# Substitutions in a minibinder against the hydrolase Caur_2542

A loop phenylalanine lies at the centre of the modelled binding site on Caur_2542, a UPF0173 metal-dependent hydrolase from Chloroflexus aurantiacus. The structures and binding effects described here are computed estimates and await experimental confirmation.

Target sequence: MATLGRNVTITLIGHGTFHLTTPEGRNILIDAWVDGNPVCPEPWKARVRENLAAIFVTHGHFDHIADLVDLARETGATVVCQYDMVPYLEGEGIPAAQLVGFNKGGTVTVADVRATMTTAHHSSTIYENGQIINLGTAAGYVLRFSNGFTVYHTGDTCVTMDMQIIGELYRPDLVILPIGDHFTMDPRQAAYALKLIGAKYAIPEHYGTFPILTGTPEALIEHCREFGVTTEVIALKPGESVS

Starting 72-residue minibinder: KSWKQRFKPINLLMKLMADGQFTEENIQKLKDGPDGEDVREDLSDFKDFFKGRLGDNPTPDELAMQLGNRML

Predicted starting complex, target first:
């Protein structure tokens, strides 16, 4: 297993949900599919709730927010999201004091993390009772920690030239990006995304959970070689950490 | 109803989908189980809402595709 050596611990909870411990020892989640997540290890269901400071939400699809309302209410964590999700989440019972809504290009500080919201090209909706509820636009995040370590989480997206701009402005050390195909980038598109971004490390996500999500880390690595991309791919299993 | 209670049937169905177990037999087991009334209601509402795409008697694979399109 690779070593980051930067006092950040990144754990794949499952599918597209990640737990991070920051250099100052603060716990955050990116997205919130935990209790109902079929690949989430049982011990991590309790662990994600421990001293949780913040939940960063990429978009409103069910596989990313299924446990968001319960987790936020149970933990008191700050929920950080695209502004159009705020009225919906408040209506679902997350206290207004816990909600931090902002938009693409903005930066907020939550816990010891400076978070800049990026573009992502994906839908953001929830279906209930004959309605498709629009929850704004999908997002990614550049997370800058207090010691300068920088993580770019692309969110669910296709490959886009915006990734080159983000790479140049923020010089992320590590990228988290989808490789599952069908609803997001496939491995070849993701390898090209890594070329545009130029990070030292990548953690693939959003693959293998459902049979239709056929991308693999092995295919990602092969296409990185195809494009001359030197980014080190760290393929975590659910419950595995890198630090 | 809480958010978790309202979406419990969707969670159960997505688990079958993830496990490669989204079959008529396993869907029927959910309908016959302790959450069966809610599962039947949600499937009925979903089928009615997407009737133009699903038709009257969708296969499990057709239903799983439409559920995936809305949830992923």

That phenylalanine, target F62, meets binder W3, F7, I10, N11 and M14 on helix 1 and M71 on helix 4. Binder M14, M17, A18 and the terminal L72 gather around target F210, while binder helix 3 rests against target Y127. Each trial modifies the best design so far.

## Trial 1: F49->Y

The F49->Y variant is predicted to bind the target about as tightly as the starting design. On binder helix 3, either ring lies against target Y127, G130 and I132, which suggests that the added hydroxyl matters little to this packing. The substitution is not retained.

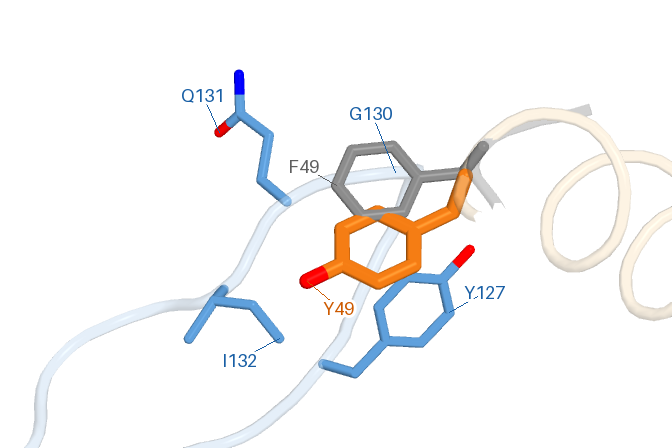
F49->Y is shown with the old side chain in gray, the new one in orange, and target Y127, G130, Q131 and I132 in blue. In every panel, a dashed line is a polar contact in that particular model; only those that persist from model to model count as bonds in the text.

## Trial 2: M17->F

Against the target, the M17->F form is predicted to perform worse than the starting design. Methionine on binder helix 1 touches target F210, and phenylalanine also reaches P211. However, binder M14 loses contact with target W33, and binder M71 loses its backbone hydrogen bond to target D63. The rigid ring may gain its extra reach by displacing the binder, and the starting design stands.

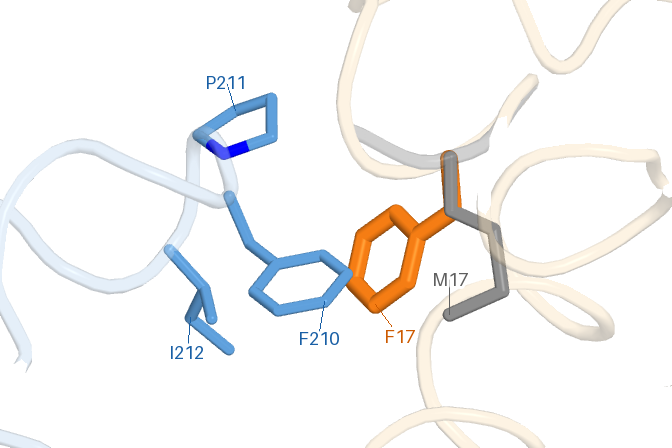
M17->F is shown beside target F210, P211 and I212.

## Trial 3: M17->I/D42->F

The predicted consequence of M17->I/D42->F is strengthened binding. Isoleucine preserves the contact with target F210. On binder helix 3, D42 has no stable partner on the target, whereas phenylalanine lies against target Y127. This added aromatic packing is a plausible source of the gain, but the paired change does not establish which substitution is responsible. Both are carried forward.

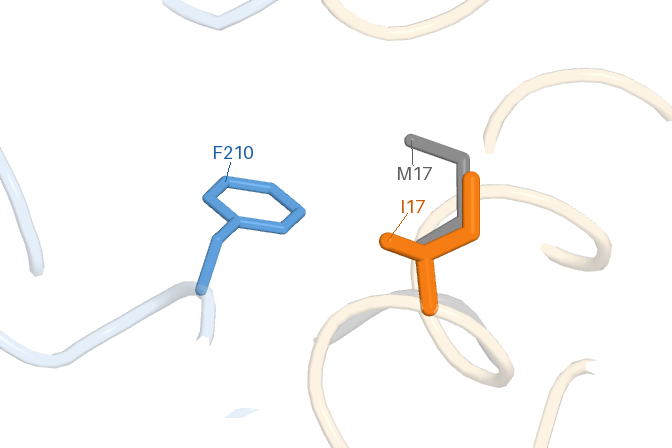
M17->I is shown beside target F210.

## Trial 4: M71->A/L72->V

When M71->A/L72->V is introduced into the best design so far, predicted binding is weakened. The binder's C-terminal backbone still hydrogen-bonds to target F62 and D63 from position 71, and to target H61 and H122 from position 72. Valine also retains leucine's packing partners, target D63, F183 and F210.

Alanine, however, gives up methionine's contacts with target F62 and Y127. Reduced nonpolar coverage of these rings may explain the loss, although the shorter valine could contribute. Neither substitution is kept.

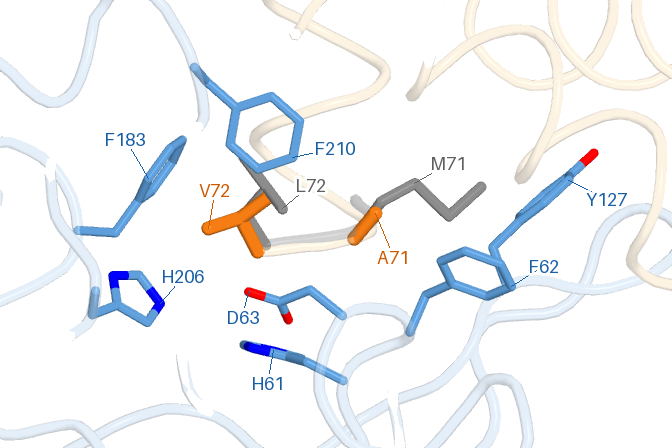
M71->A/L72->V is shown among target H61, F62, D63, Y127, F183, H206 and F210.

## Trial 5: N11->W/L72->Y

In computed binding, the N11->W/L72->Y variant underperforms the best design so far. Tryptophan on binder helix 1 still touches target G36 and F62 but lacks asparagine's hydrogen bond to target W33. The terminal tyrosine keeps the same partners as leucine, while binder F7 trades target I65, A66 and I126 for E128. Either enlarged side chain might crowd the interface, and the pair is set aside.

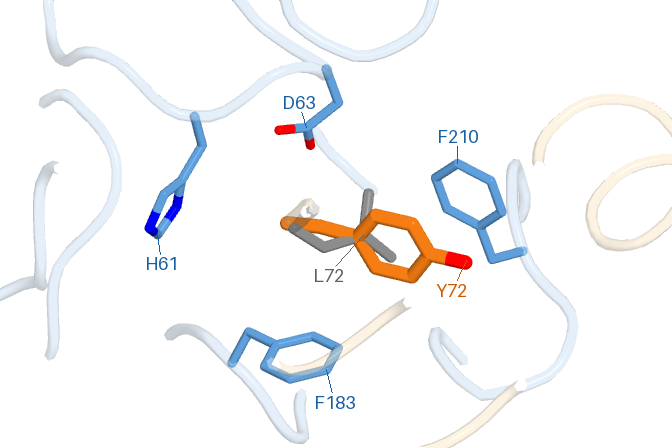
L72->Y is shown with target H61, D63, F183 and F210.

## Trial 6: A18->W/D45->Y

The A18->W/D45->Y variant is predicted to bind far less tightly than the best design so far. The small A18 on binder helix 1 fits against target P38 and F210, whereas tryptophan contacts P38, V39 and T209 and leaves F210. On binder helix 3, tyrosine replaces a backbone hydrogen bond to target Y127 with packing against Y127 and N129 and a hydrogen bond to N129.

Elsewhere, binder M14 leaves target F62, and binder K4 approaches the like-charged target R49. The added bulk may shift helix 1, but the effects of the substitutions cannot be separated. Both are discarded.

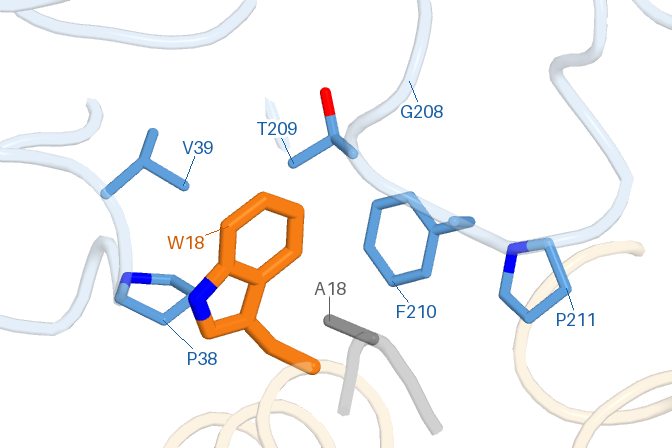
A18->W is shown near target P38, V39, T209 and F210.

## Trial 7: W3->V/F42->Y

Against the target, the W3->V/F42->Y form is expected to perform on a par with the best design so far. W3, at the start of binder helix 1, contacts target I65, A66, V69, Y88 and E92 and hydrogen-bonds to the A66 backbone. Valine reaches only V69 and E92. Binder position 42 stays against target Y127 as tyrosine.

New salt bridges from binder K4 to target D35 and D70 may offset the lost packing, though the contacts do not fully explain the tie. The pair is not adopted.

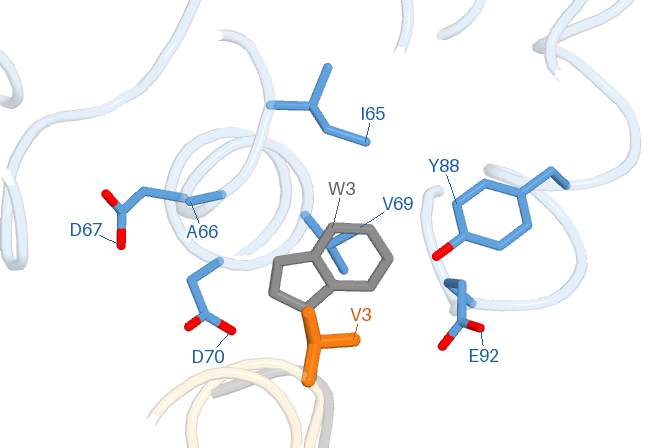
W3->V is shown facing target I65, A66, V69, Y88 and E92.

## Trial 8: F49->Y

The computed consequence of F49->Y, now in the binder carrying I17 and F42, is preserved binding. The ring again covers target Y127, G130 and I132, so the hydroxyl appears neutral in both backgrounds. Binder M71 loses its backbone hydrogen bond to target D63, which suggests that this loss alone does not account for trial 2. Binder F49 stays.

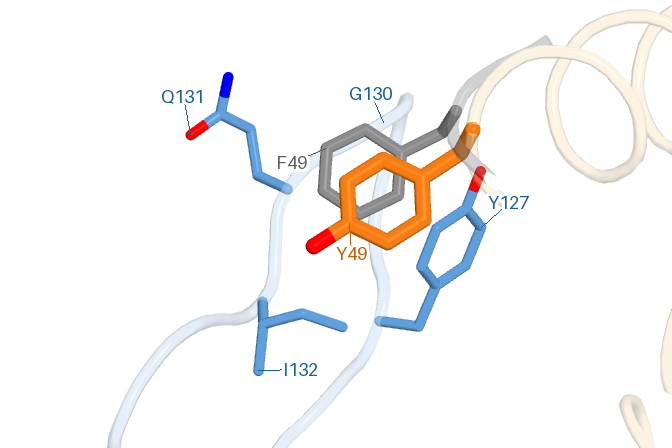
F49->Y is shown alongside target Y127, G130, Q131 and I132.

## Trial 9: L72->I

When L72->I is introduced into the best design so far, modelled binding is left essentially unchanged. Isoleucine keeps the packing with target D63, F183 and F210 and the backbone hydrogen bond to target H61, though not the one to H122. An aliphatic side chain of equal size seems to serve comparably despite its different branching. The binder retains L72.

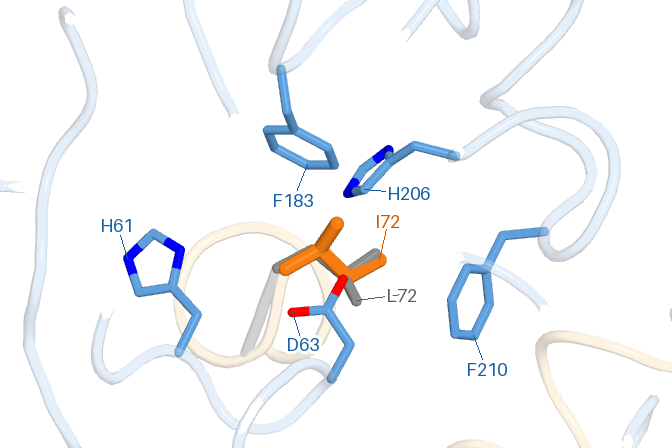
L72->I is shown among target H61, D63, F183, H206 and F210.

## Trial 10: N11->V/M71->R

The N11->V/M71->R variant's predicted binding falls far below that of the best design so far. Beforehand, binder N11 hydrogen-bonds to target W33 and touches G36 and F62, while binder M71 lies against target F62 and Y127. The variant cannot be placed reliably on the target, so its contacts offer no explanation.

Arginine would bring a charge into aromatic surroundings, and the β-branched valine is a poor helix former. Either could plausibly contribute, and neither is carried forward.

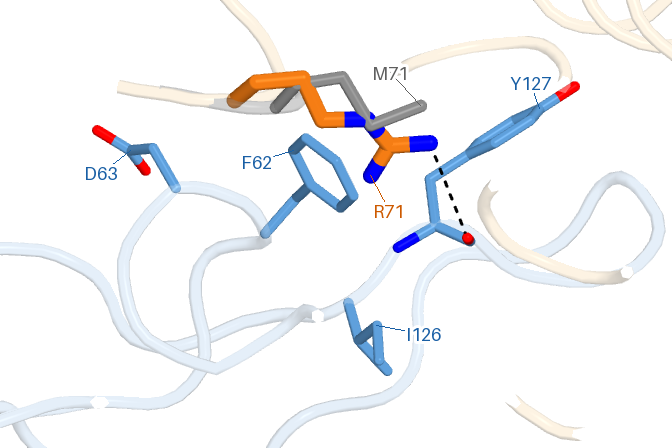
M71->R is shown with target F62, D63, I126 and Y127.

## Trial 11: G68->M

The G68->M variant is predicted to bind more tightly than the best design so far. Glycine on binder helix 4 only grazes target F183, whereas methionine extends across F183, F210 and I212. Binder R70 also gains a hydrogen bond to target T125.

The flexible nonpolar side chain probably fills a hydrophobic space that glycine leaves empty, and it may also stabilize the helix. Because it is made alone, this substitution can be credited with the gain, and it is carried forward.

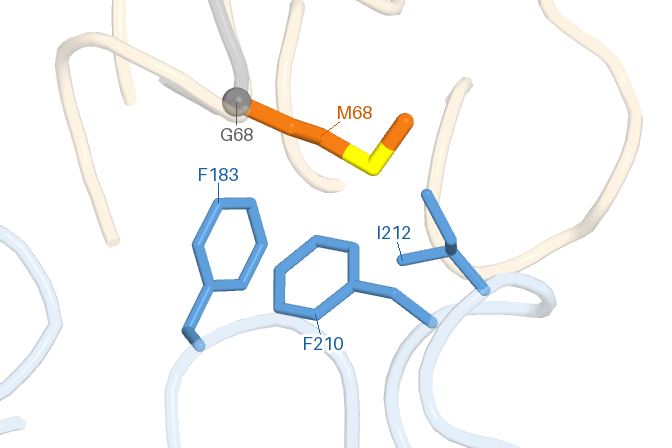
G68->M is shown against target F183, F210 and I212.

## Trial 12: N11->M

Against the target, the N11->M form is computed to perform on a par with the best design so far. Methionine keeps the contact with target G36 but loses both the packing against F62 and the hydrogen bond to W33. That bond therefore appears dispensable, and its absence alone is unlikely to explain trials 5 and 10. The binder keeps N11.

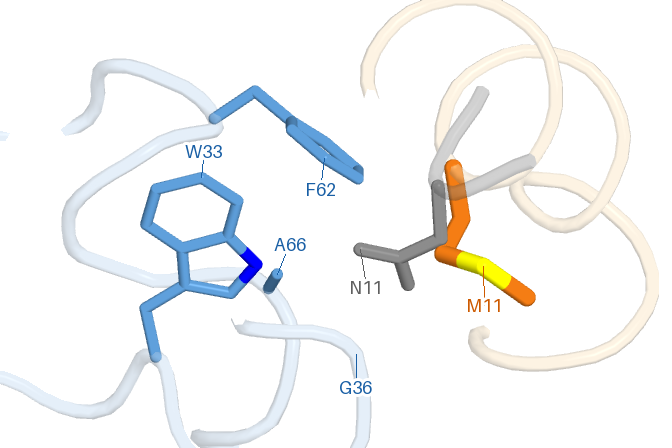
N11->M is shown near target W33, G36, F62 and A66.

## Trial 13: M14->W

The predicted consequence of M14->W is weakened binding. Methionine on binder helix 1 spans target F62 and F210, and tryptophan additionally touches W33 and D63. Meanwhile, binder M71 no longer packs against target F62, binder F7 leaves target A66, and binder R70 loses its bond to target T125. The bulky indole may compete for space with neighbouring binder residues. The substitution is not kept.

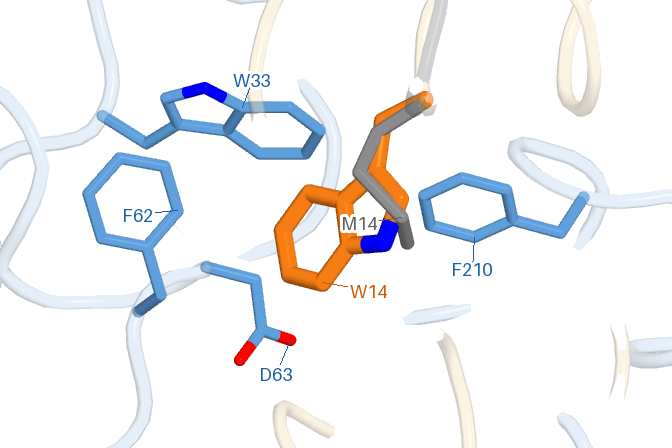
M14->W is shown among target W33, F62, D63 and F210.

## Trial 14: F7->M

When F7->M is introduced into the best design so far, predicted binding is improved. Methionine on binder helix 1 retains target F62 and A66 but gives up I65. Binder W3 gains contact with target I126, while binder R70 loses its hydrogen bond to target T125. These contacts do not clearly explain the gain, though a flexible chain may fit beside target F62 more easily than a rigid ring. The substitution is retained.

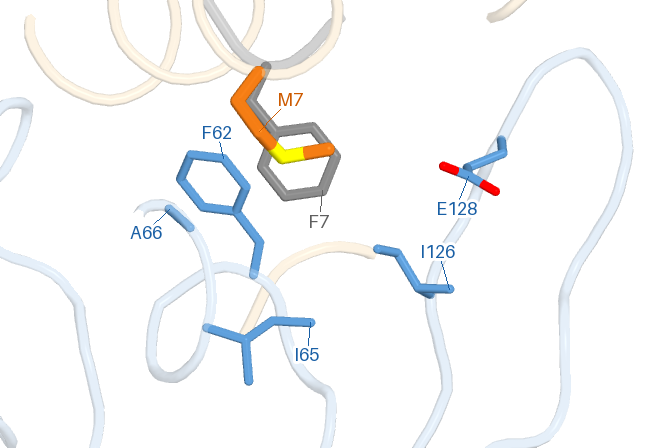
F7->M is shown with target F62, I65, A66, I126 and E128.

## The combined design: F7->M/M17->I/D42->F/G68->M

The best design overall carries F7->M/M17->I/D42->F/G68->M. It is predicted to bind far better than the starting design, and its interface is modelled with confidence.

Final sequence: KSWKQRMKPINLLMKLIADGQFTEENIQKLKDGPDGEDVREFLSDFKDFFKGRLGDNPTPDELAMQLMNRML

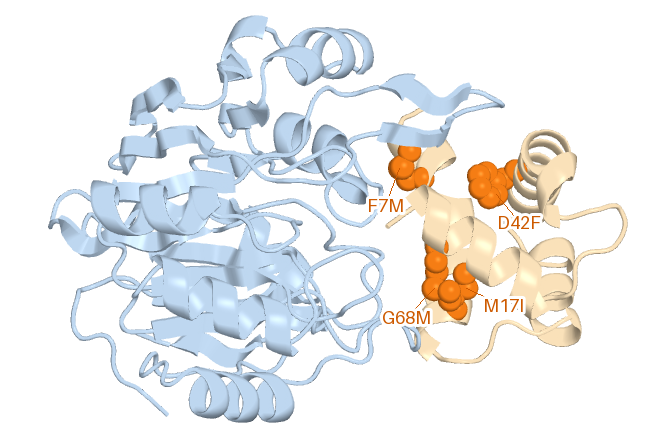
The whole final complex is shown with the target in pale blue, the binder in pale orange, and the side chains that differ from the start as orange spheres.

## What the predictions favor for this target

The predictions favor nonpolar side chains of moderate size around the target's loop phenylalanines. Binder M7, I10, M14 and M71 surround target F62. Binder M14, I17, the small A18, M68 and L72 cover target F210, with M68 also reaching F183 and I212. The best-isolated gains come from methionine at binder positions 7 and 68. The binder's C-terminal backbone hydrogen-bonds to target H61, F62, D63 and H122, and either leucine or isoleucine suits position 72.

Around target Y127, the favored design presents aromatic rings at binder positions 42, 46, 49 and 50. Tyrosine is tolerated at 49 and, alongside W3->V, at 42. Binder position 11 accepts asparagine or methionine.

The predictions disfavor phenylalanine at binder position 17 and tryptophan at 14, even though each touches more of the target. Paired substitutions caution, less conclusively, against large aromatics at binder positions 11, 18, 45 and 72, and against shortening or charging M71. Overall, they favor filling vacant hydrophobic space over enlarging residues that already pack against the target.